# Designing a nanobody against a DUF4926 domain-containing protein

The surface this nanobody covers on its target, a DUF4926 domain-containing protein, combines a stretch near the N-terminus with a strand near the C-terminus. It mixes acidic and hydrophobic side chains with exposed backbone. All structures and binding outcomes here come from a predictive model, not from measurement.

Target: MSDTMIAMELIHADNLTPDQVMLGDLIKVDEDIVEVIFIESDSTGDNYDIQTENEFGEKEVTQYAYTDLIPLYVFTEEE

Starting nanobody: QVQLAESGGGLVQPGGSLRLSCSASGGISSFNRMGWYRQAPGKQRELVASIGTSDPVKTNYADSVKGRFTISRDNVEKRVYLEMNNLKPEDTAVYYCNAIRRPLIYWGQGTQVTVSS

This is the structural model for those sequences.
């Protein structure tokens, strides 16, 4: 019985409004895929601040309107 | 180990309807989102529809299927459905169920939908 290694590929899986984004999600901001570490809506629910962290530990906050679509990325098996 | 099972594909004439169903080994309650992708020969896989697991239930559709397709979830039957109405030849593809349990996505084996006269 041979060993089989499973390679994982990062793929675009969905487009979410900010209220559907969860902590730990990988999302695309500009050209980067970054991890969601904090989510907060303003008092009206019209805007969301989402803080992300890249692979180098750099953090950034992006503001989204509640109607914006945010690309979600997930891992799948290659092939 | 997650296994997704699709059913409901087949051959249908333009203007017809089909209902796809997807179930998961162990039920669907552990997934954050479930949905459907399709792939026609020689084309890239495209997102067709997706549905969240919690209230309020959030659905997304590709522009090409809005108004014709409806995704739904039945928590009692532990299934996700894709109701496809007013089918067109360009809807011909293999349809794949998927389930997201972050950060992973799982795929079914696919079911063929063919729209032809």
């Amino acid at each position: 019985m041979s060993d089989t290694m499973i390679a994982m590929e990062l793929i675009h899986a969905d487009n979410l409004t900010p209220d559907q984004v969860m902590l730990g999600d990988l999302i695309k901001v500009d050209e980067d895929i970054v991890e969601v570490i904090f989510i907060e809506s303003d008092s009206t629910g019209d805007n969301y601040d989402i803080q992300t962290e890249n692979e180098f530990g750099e953090k950034e906050v992006t503001q989204y309107a509640y109607t914006d679509l945010i690309p979600l990325y997930v891992f799948t098996e290659e092939e | 180990q997650v296994q997704l099972a699709e059913s409901g594909g087949g051959l249908v004439q333009p203007g017809g309807s089909l209902r796809l169903s997807c179930s998961a080994s162990g039920g669907i309650s552990s997934f954050n989102r479930m949905g459907w992708y399709r792939q026609a020969p020689g084309k890239q896989r495209e997102l067709v529809a997706s549905i969240g697991t919690s209230d309020p239930v959030k659905t997304n559709y590709a522009d090409s299927v809005k108004g014709r397709f409806t995704i739904s979830r039945d928590n009692v039957e532990k299934r996700v459905y894709l109701e496809m109405n007013n089918l067109k030849p360009e809807d011909t593809a293999v349809y794949y169920c998927n389930a997201i349990r972050r950060p992973l996505i799982y795929w079914g084996q696919g079911t063929q939908v063919t729209v032809s006269s």

Numbering runs sequentially along each chain, without an antibody scheme. Each mutant is made from and compared with the template, the best design so far. Changes are always in the nanobody, and target residues are marked as such.

## Mutant 1

Q: What do S50K, R102Y and L104Y do?

A: Computed binding drops sharply. In the template, Ser50 (CDR2) hydrogen-bonds to target Asp14, while in CDR3 Arg102 forms a salt bridge with target Asp25 and Leu104 rests on target Phe75. Tyrosine cannot supply arginine's charge, but the mutant has no reliable pose to show which change matters.

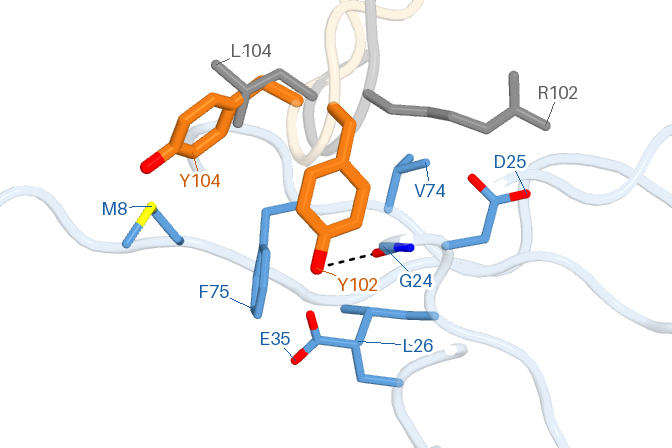
R102Y and L104Y near target Met8, Asp25 and Phe75, with old side chains gray, new ones orange and target residues blue. Here and below, any dashes link polar atoms that lie close in one sampled model; the text goes by what most predictions agree on, which may be fewer bonds.

## Mutant 2

Q: How does the template respond to S50A, P56L and I105E?

A: It becomes far less likely to bind, by the model, and no clear pose emerges. Alanine lacks Ser50's hydroxyl, and Pro56 (CDR2) only grazes target Gln20. Ile105 (CDR3) lies against target Ile11, Val74 and Thr76, a largely nonpolar patch that probably suits glutamate poorly.

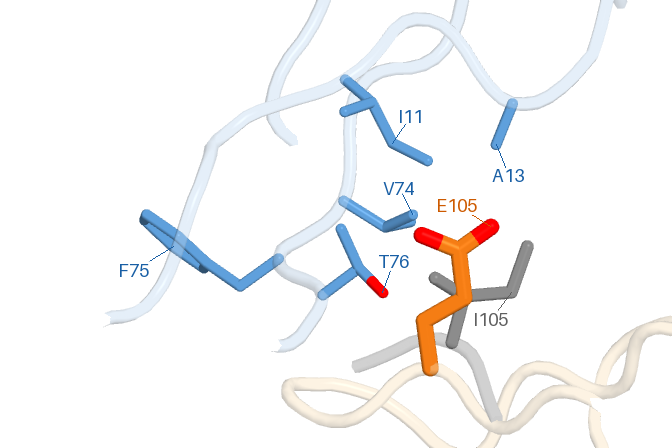
I105E overlaid on the template's pose, near target Ile11, Val74 and Thr76.

## Mutant 3

Q: What follows from R33K, P56G and R102K?

A: Computed binding goes down. Lys33 (CDR1) keeps arginine's contacts with target Asp14 and Leu16, while Gly56 loses a marginal contact. Lys102 still pairs with target Asp25 but gives up the hydrogen bond to target Gln20's backbone and the packing on target Met22. Charge alone may not replace arginine's broad head group.

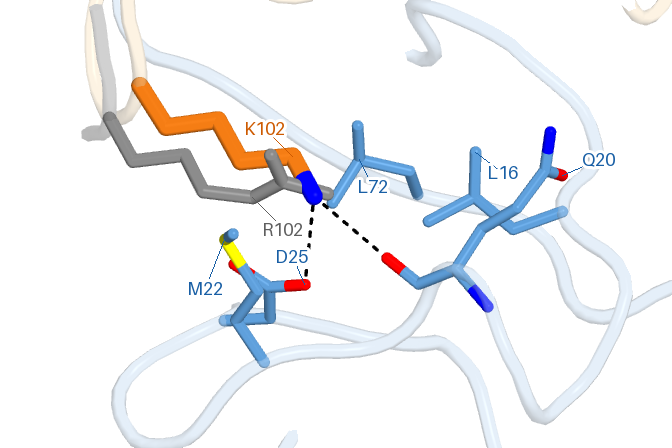
R102K near target Gln20, Met22 and Asp25.

## Mutant 4

Q: How do S50N, K58H and I105F fare?

A: The model finds binding much less likely and leaves the placement uncertain. Lys58 (CDR2) normally lies against target Gln20, and histidine has less reach. Asparagine and phenylalanine preserve the polarity of Ser50 and Ile105 but add bulk, so shape may matter.

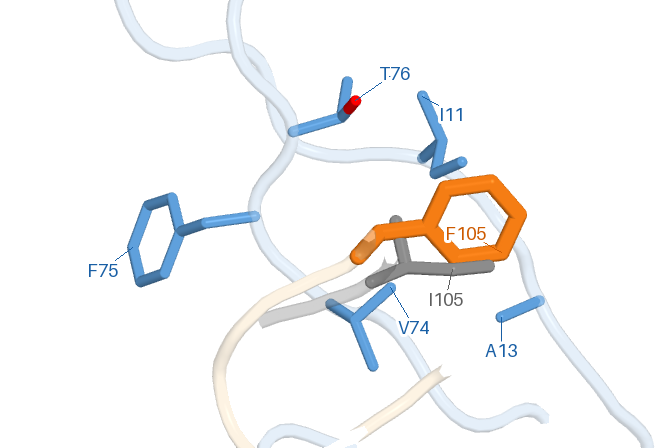
I105F near target Ile11, Val74 and Thr76.

## Mutant 5

Q: What is the effect of G52N, S54H and L104I?

A: Computed binding goes up sharply, and this mutant becomes the template. Positions 52 and 54 in CDR2 make no lasting contact before or after. Residue 104 moves from target Phe75 to target Met8, and Ile105 leaves target Ile11. Isoleucine branches close to the backbone and may seat CDR3 better, though this mutant does not isolate it.

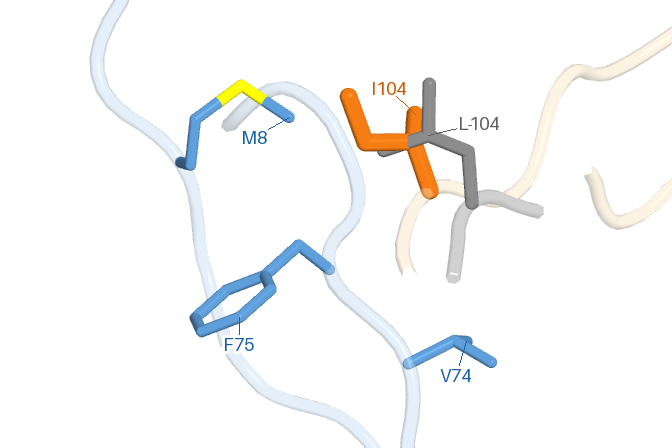
L104I near target Met8, Val74 and Phe75.

## Mutant 6

Q: What happens with I100L, R102L and I105W?

A: Predicted binding falls steeply, with no dependable pose. In the template, Ile100 (CDR3) and Ile105 both touch target Val74, where tryptophan may be too large. Leu102 also cannot reproduce arginine's salt bridge with target Asp25 or its hydrogen bond, now to target Leu23's backbone.

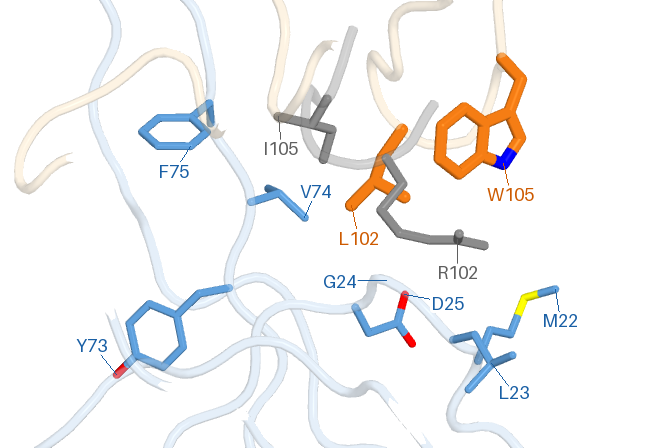
R102L and I105W near target Leu23, Asp25 and Val74.

## Mutant 7

Q: Where do S50Y, I100E and I105L lead?

A: They give a design far less likely to bind, by the model, which cannot place it firmly. Glu100 would put a charge beside nonpolar target Val74, and Leu105 would reshape the neighboring contact. Tyrosine keeps a hydroxyl at 50 but probably overshoots target Asp14.

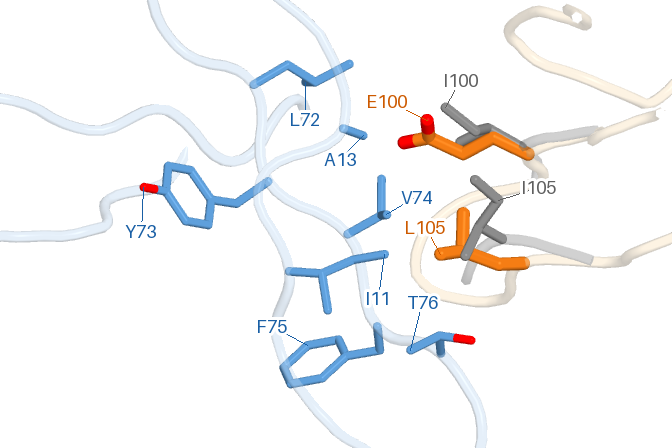
I105L and I100E overlaid on the template's pose, near target Val74 and Thr76.

## Mutant 8

Q: What comes of S50V, I104F and I105V?

A: Computed binding goes far down, and the pose is unresolved. Valine cannot make Ser50's hydrogen bond to target Asp14. Phe104 would add a ring where isoleucine meets target Met8, and Val105 would offer less surface to target Val74 and Thr76.

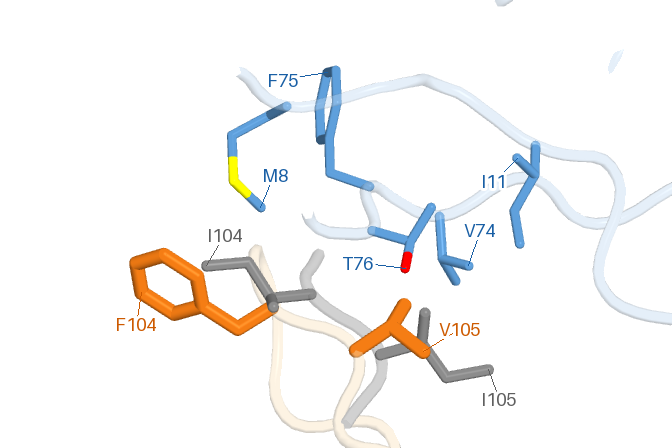
I105V and I104F overlaid on the template's pose, near target Met8, Val74 and Thr76.

## Mutant 9

Q: How does the model judge R33Y, R102Y and I105L?

A: Binding becomes much less likely, and no trustworthy pose remains. The tyrosines remove the charges that pair Arg33 with target Asp14 and Arg102 with target Asp25. That plausibly costs a lot on an acidic surface, although Leu105 may contribute.

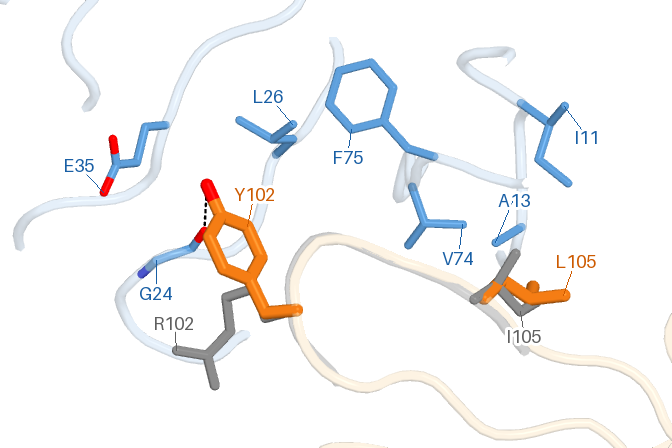
R102Y and I105L near target Gly24, Val74 and Phe75.

## Mutant 10

Q: What do T59Y, R102L and I105Q do together?

A: The predicted result is a large loss of binding, without a settled pose. Thr59 (CDR2) bonds to target Gln20 through its backbone, which tyrosine could in principle also do. Leu102 gives up the salt bridge, and Gln105 brings a polar amide to target Val74.

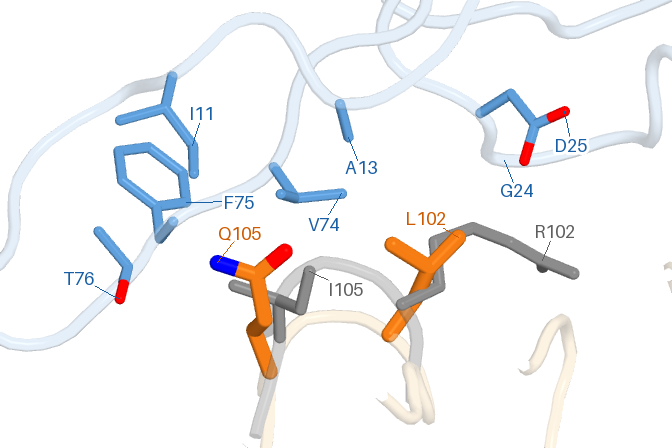
R102L and I105Q overlaid on the template's pose, near target Asp25, Val74 and Thr76.

## Mutant 11

Q: What results from T53V, T59P and R102L?

A: Computed binding goes up, making this the new template. Residue 53 (CDR2) stays out of contact, and Pro59 loses the backbone bond to target Gln20. Leu102 keeps the packing against target Gly24 and Asp25 but not arginine's polar bonds.

Arg33 leaves target Asp14 and Leu16 to take over the salt bridge with target Asp25, also reaching target Met22 and the backbone of target Gln20. This handover may compensate for Arg102, and it suggests that the other changes explain the losses in mutants 6 and 10.

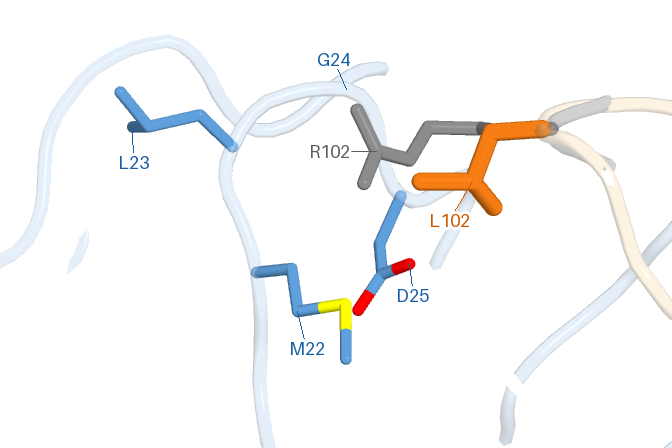
R102L near target Met22, Leu23, Gly24 and Asp25.

## Mutant 12

Q: How do S50G, L102F and P103A affect the template?

A: The mutant is far less likely to bind, by the model. Gly50 loses the hydrogen bond to target Asp14, and Phe102 no longer holds against target Gly24 and Asp25. Ala103 (CDR3) keeps proline's contact with target Leu26 and backbone bond to target Phe75, but stops packing against the latter. The losses probably add up.

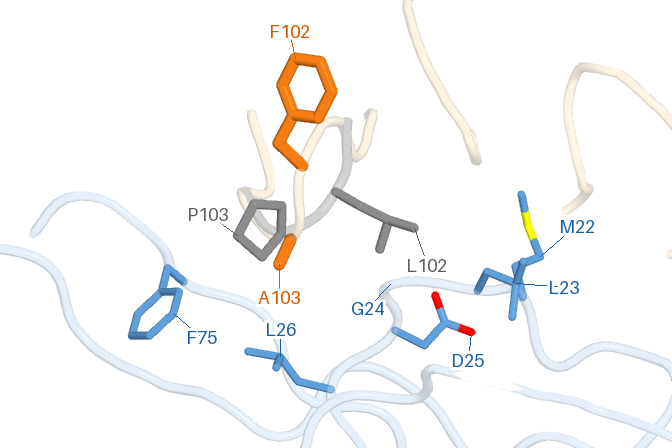
P103A and L102F near target Asp25, Leu26 and Phe75.

## Mutant 13

Q: What happens with N32W, R33Y and K58F?

A: Computed binding plunges, and the model finds no convincing pose. In the template, Asn32 (CDR1) touches target Met22, Arg33 pairs with target Asp25, and Lys58 pairs with target Asp19 while hydrogen-bonding to target Thr17. Aromatic rings cannot form those salt bridges and may crowd the site.

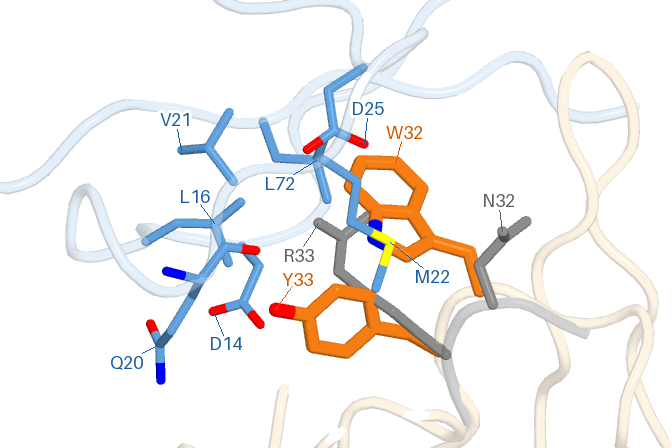
R33Y and N32W overlaid on the template's pose, near target Gln20, Met22 and Asp25.

## Mutant 14

Q: What is the outcome of N52G, L102F and I105E?

A: Binding is predicted to be much less likely, with the pose left uncertain. Glycine removes the side chain that Asn52 now rests on target Met22. Phe102 enlarges the residue against target Gly24, and Glu105 again brings charge to target Val74, a probable mismatch.

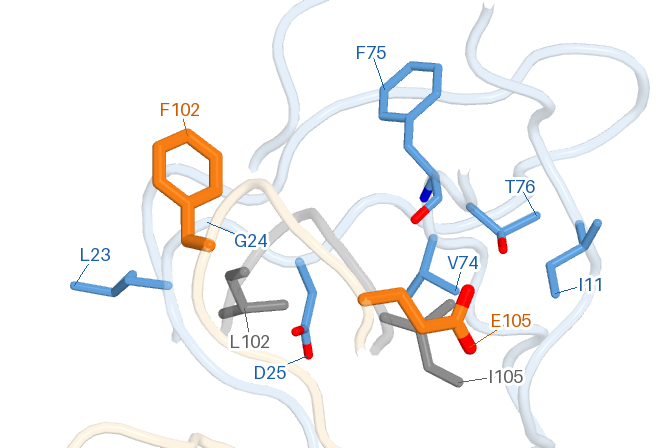
L102F and I105E overlaid on the template's pose, near target Gly24, Asp25 and Val74.

## Mutant 15

Q: How do R33G, S50F and P103M fare?

A: Computed binding goes down sharply, and the nanobody docks differently. Gly33 loses all of arginine's contacts. Phe50 leaves target Asp14 for target Met8 and Phe75, while Met103 only brushes target Phe75 and lacks proline's backbone bond to it. The new hydrophobic contacts seem a poor trade.

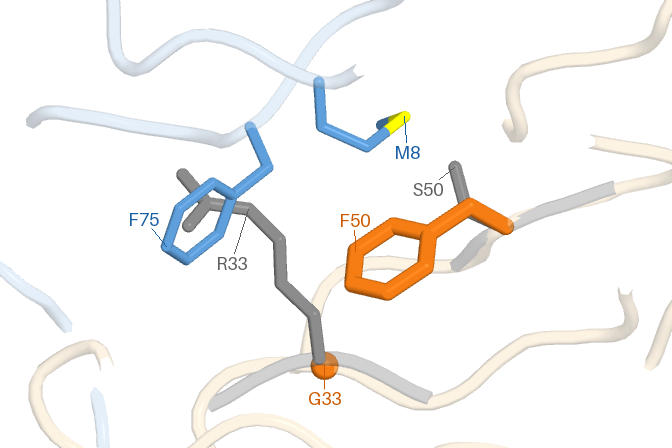
R33G and S50F near target Met8 and Phe75, with the template overlaid on the mutant's pose.

## Mutant 16

Q: What do N52G, H54S and L102R do?

A: Computed binding stays about level, so the template stands. Gly52 and Asn32 lose touch with target Met22, and position 54 remains out of contact. Arg102 regains its bonds to target Asp25 and Leu23's backbone, while Arg33 returns to target Asp14 and Leu16. The arrangements appear comparable. Since Asn52 and His54 seem dispensable here, L104I is the likeliest source of mutant 5's gain.

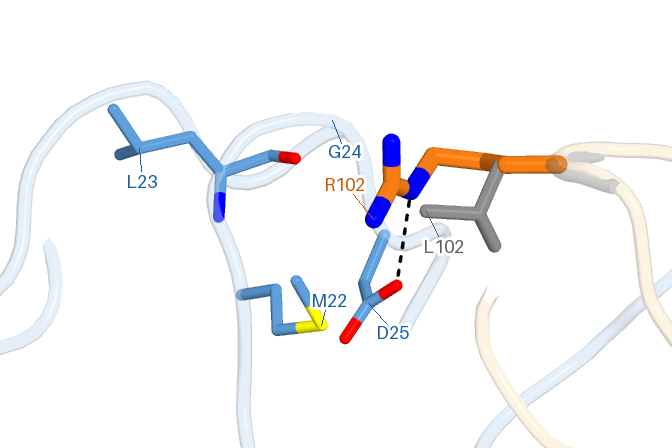
L102R near target Leu23, Gly24 and Asp25.

## The final design

The best design is mutant 11, which carries G52N, T53V, S54H, T59P, R102L and L104I. By the model, it is far more likely to bind than the starting nanobody, and its interface is well defined.

Final nanobody: QVQLAESGGGLVQPGGSLRLSCSASGGISSFNRMGWYRQAPGKQRELVASINVHDPVKPNYADSVKGRFTISRDNVEKRVYLEMNNLKPEDTAVYYCNAIRLPIIYWGQGTQVTVSS

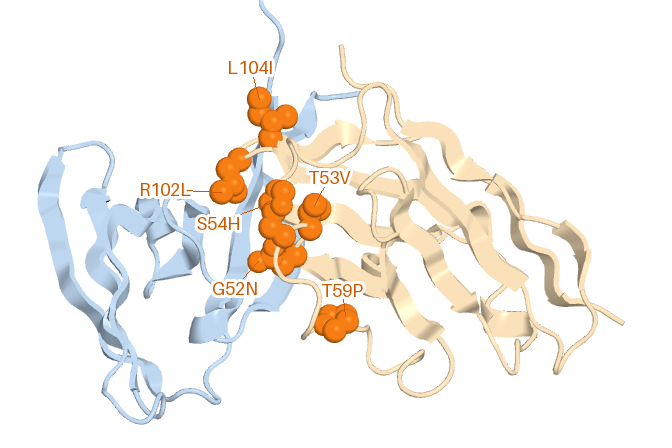
The final complex, with the target pale blue, the nanobody pale orange and side chains that differ from the start as orange spheres.

## What this target wants

Every mutant combines changes, so preferences at single positions are inferences.

On the acidic side, the predictions favor Arg33, Lys58 near target Asp19, and a small hydroxyl-bearing Ser50 at target Asp14. Target Asp25 takes an arginine from either 33 or 102, so position 102 accepts leucine or arginine. Framework residues add hydrogen bonds: Tyr37 to target Ala13's backbone, Asn60 to target Asp14 and Asn15, and Trp107 to target Thr76.

On the hydrophobic side, they favor Ile100 and Ile105 against target Val74, Ile104 against target Met8, and Pro103 against target Leu26 and Phe75. The backbones of Pro103 and Ile105 also hydrogen-bond to that of target Phe75.

The predictions argue against replacing Ser50 or Ile105, even conservatively, against removing the positive charge at 33, and against aromatic rings at 102 or 104. Every mutant containing such a change is far less likely to bind, by the model.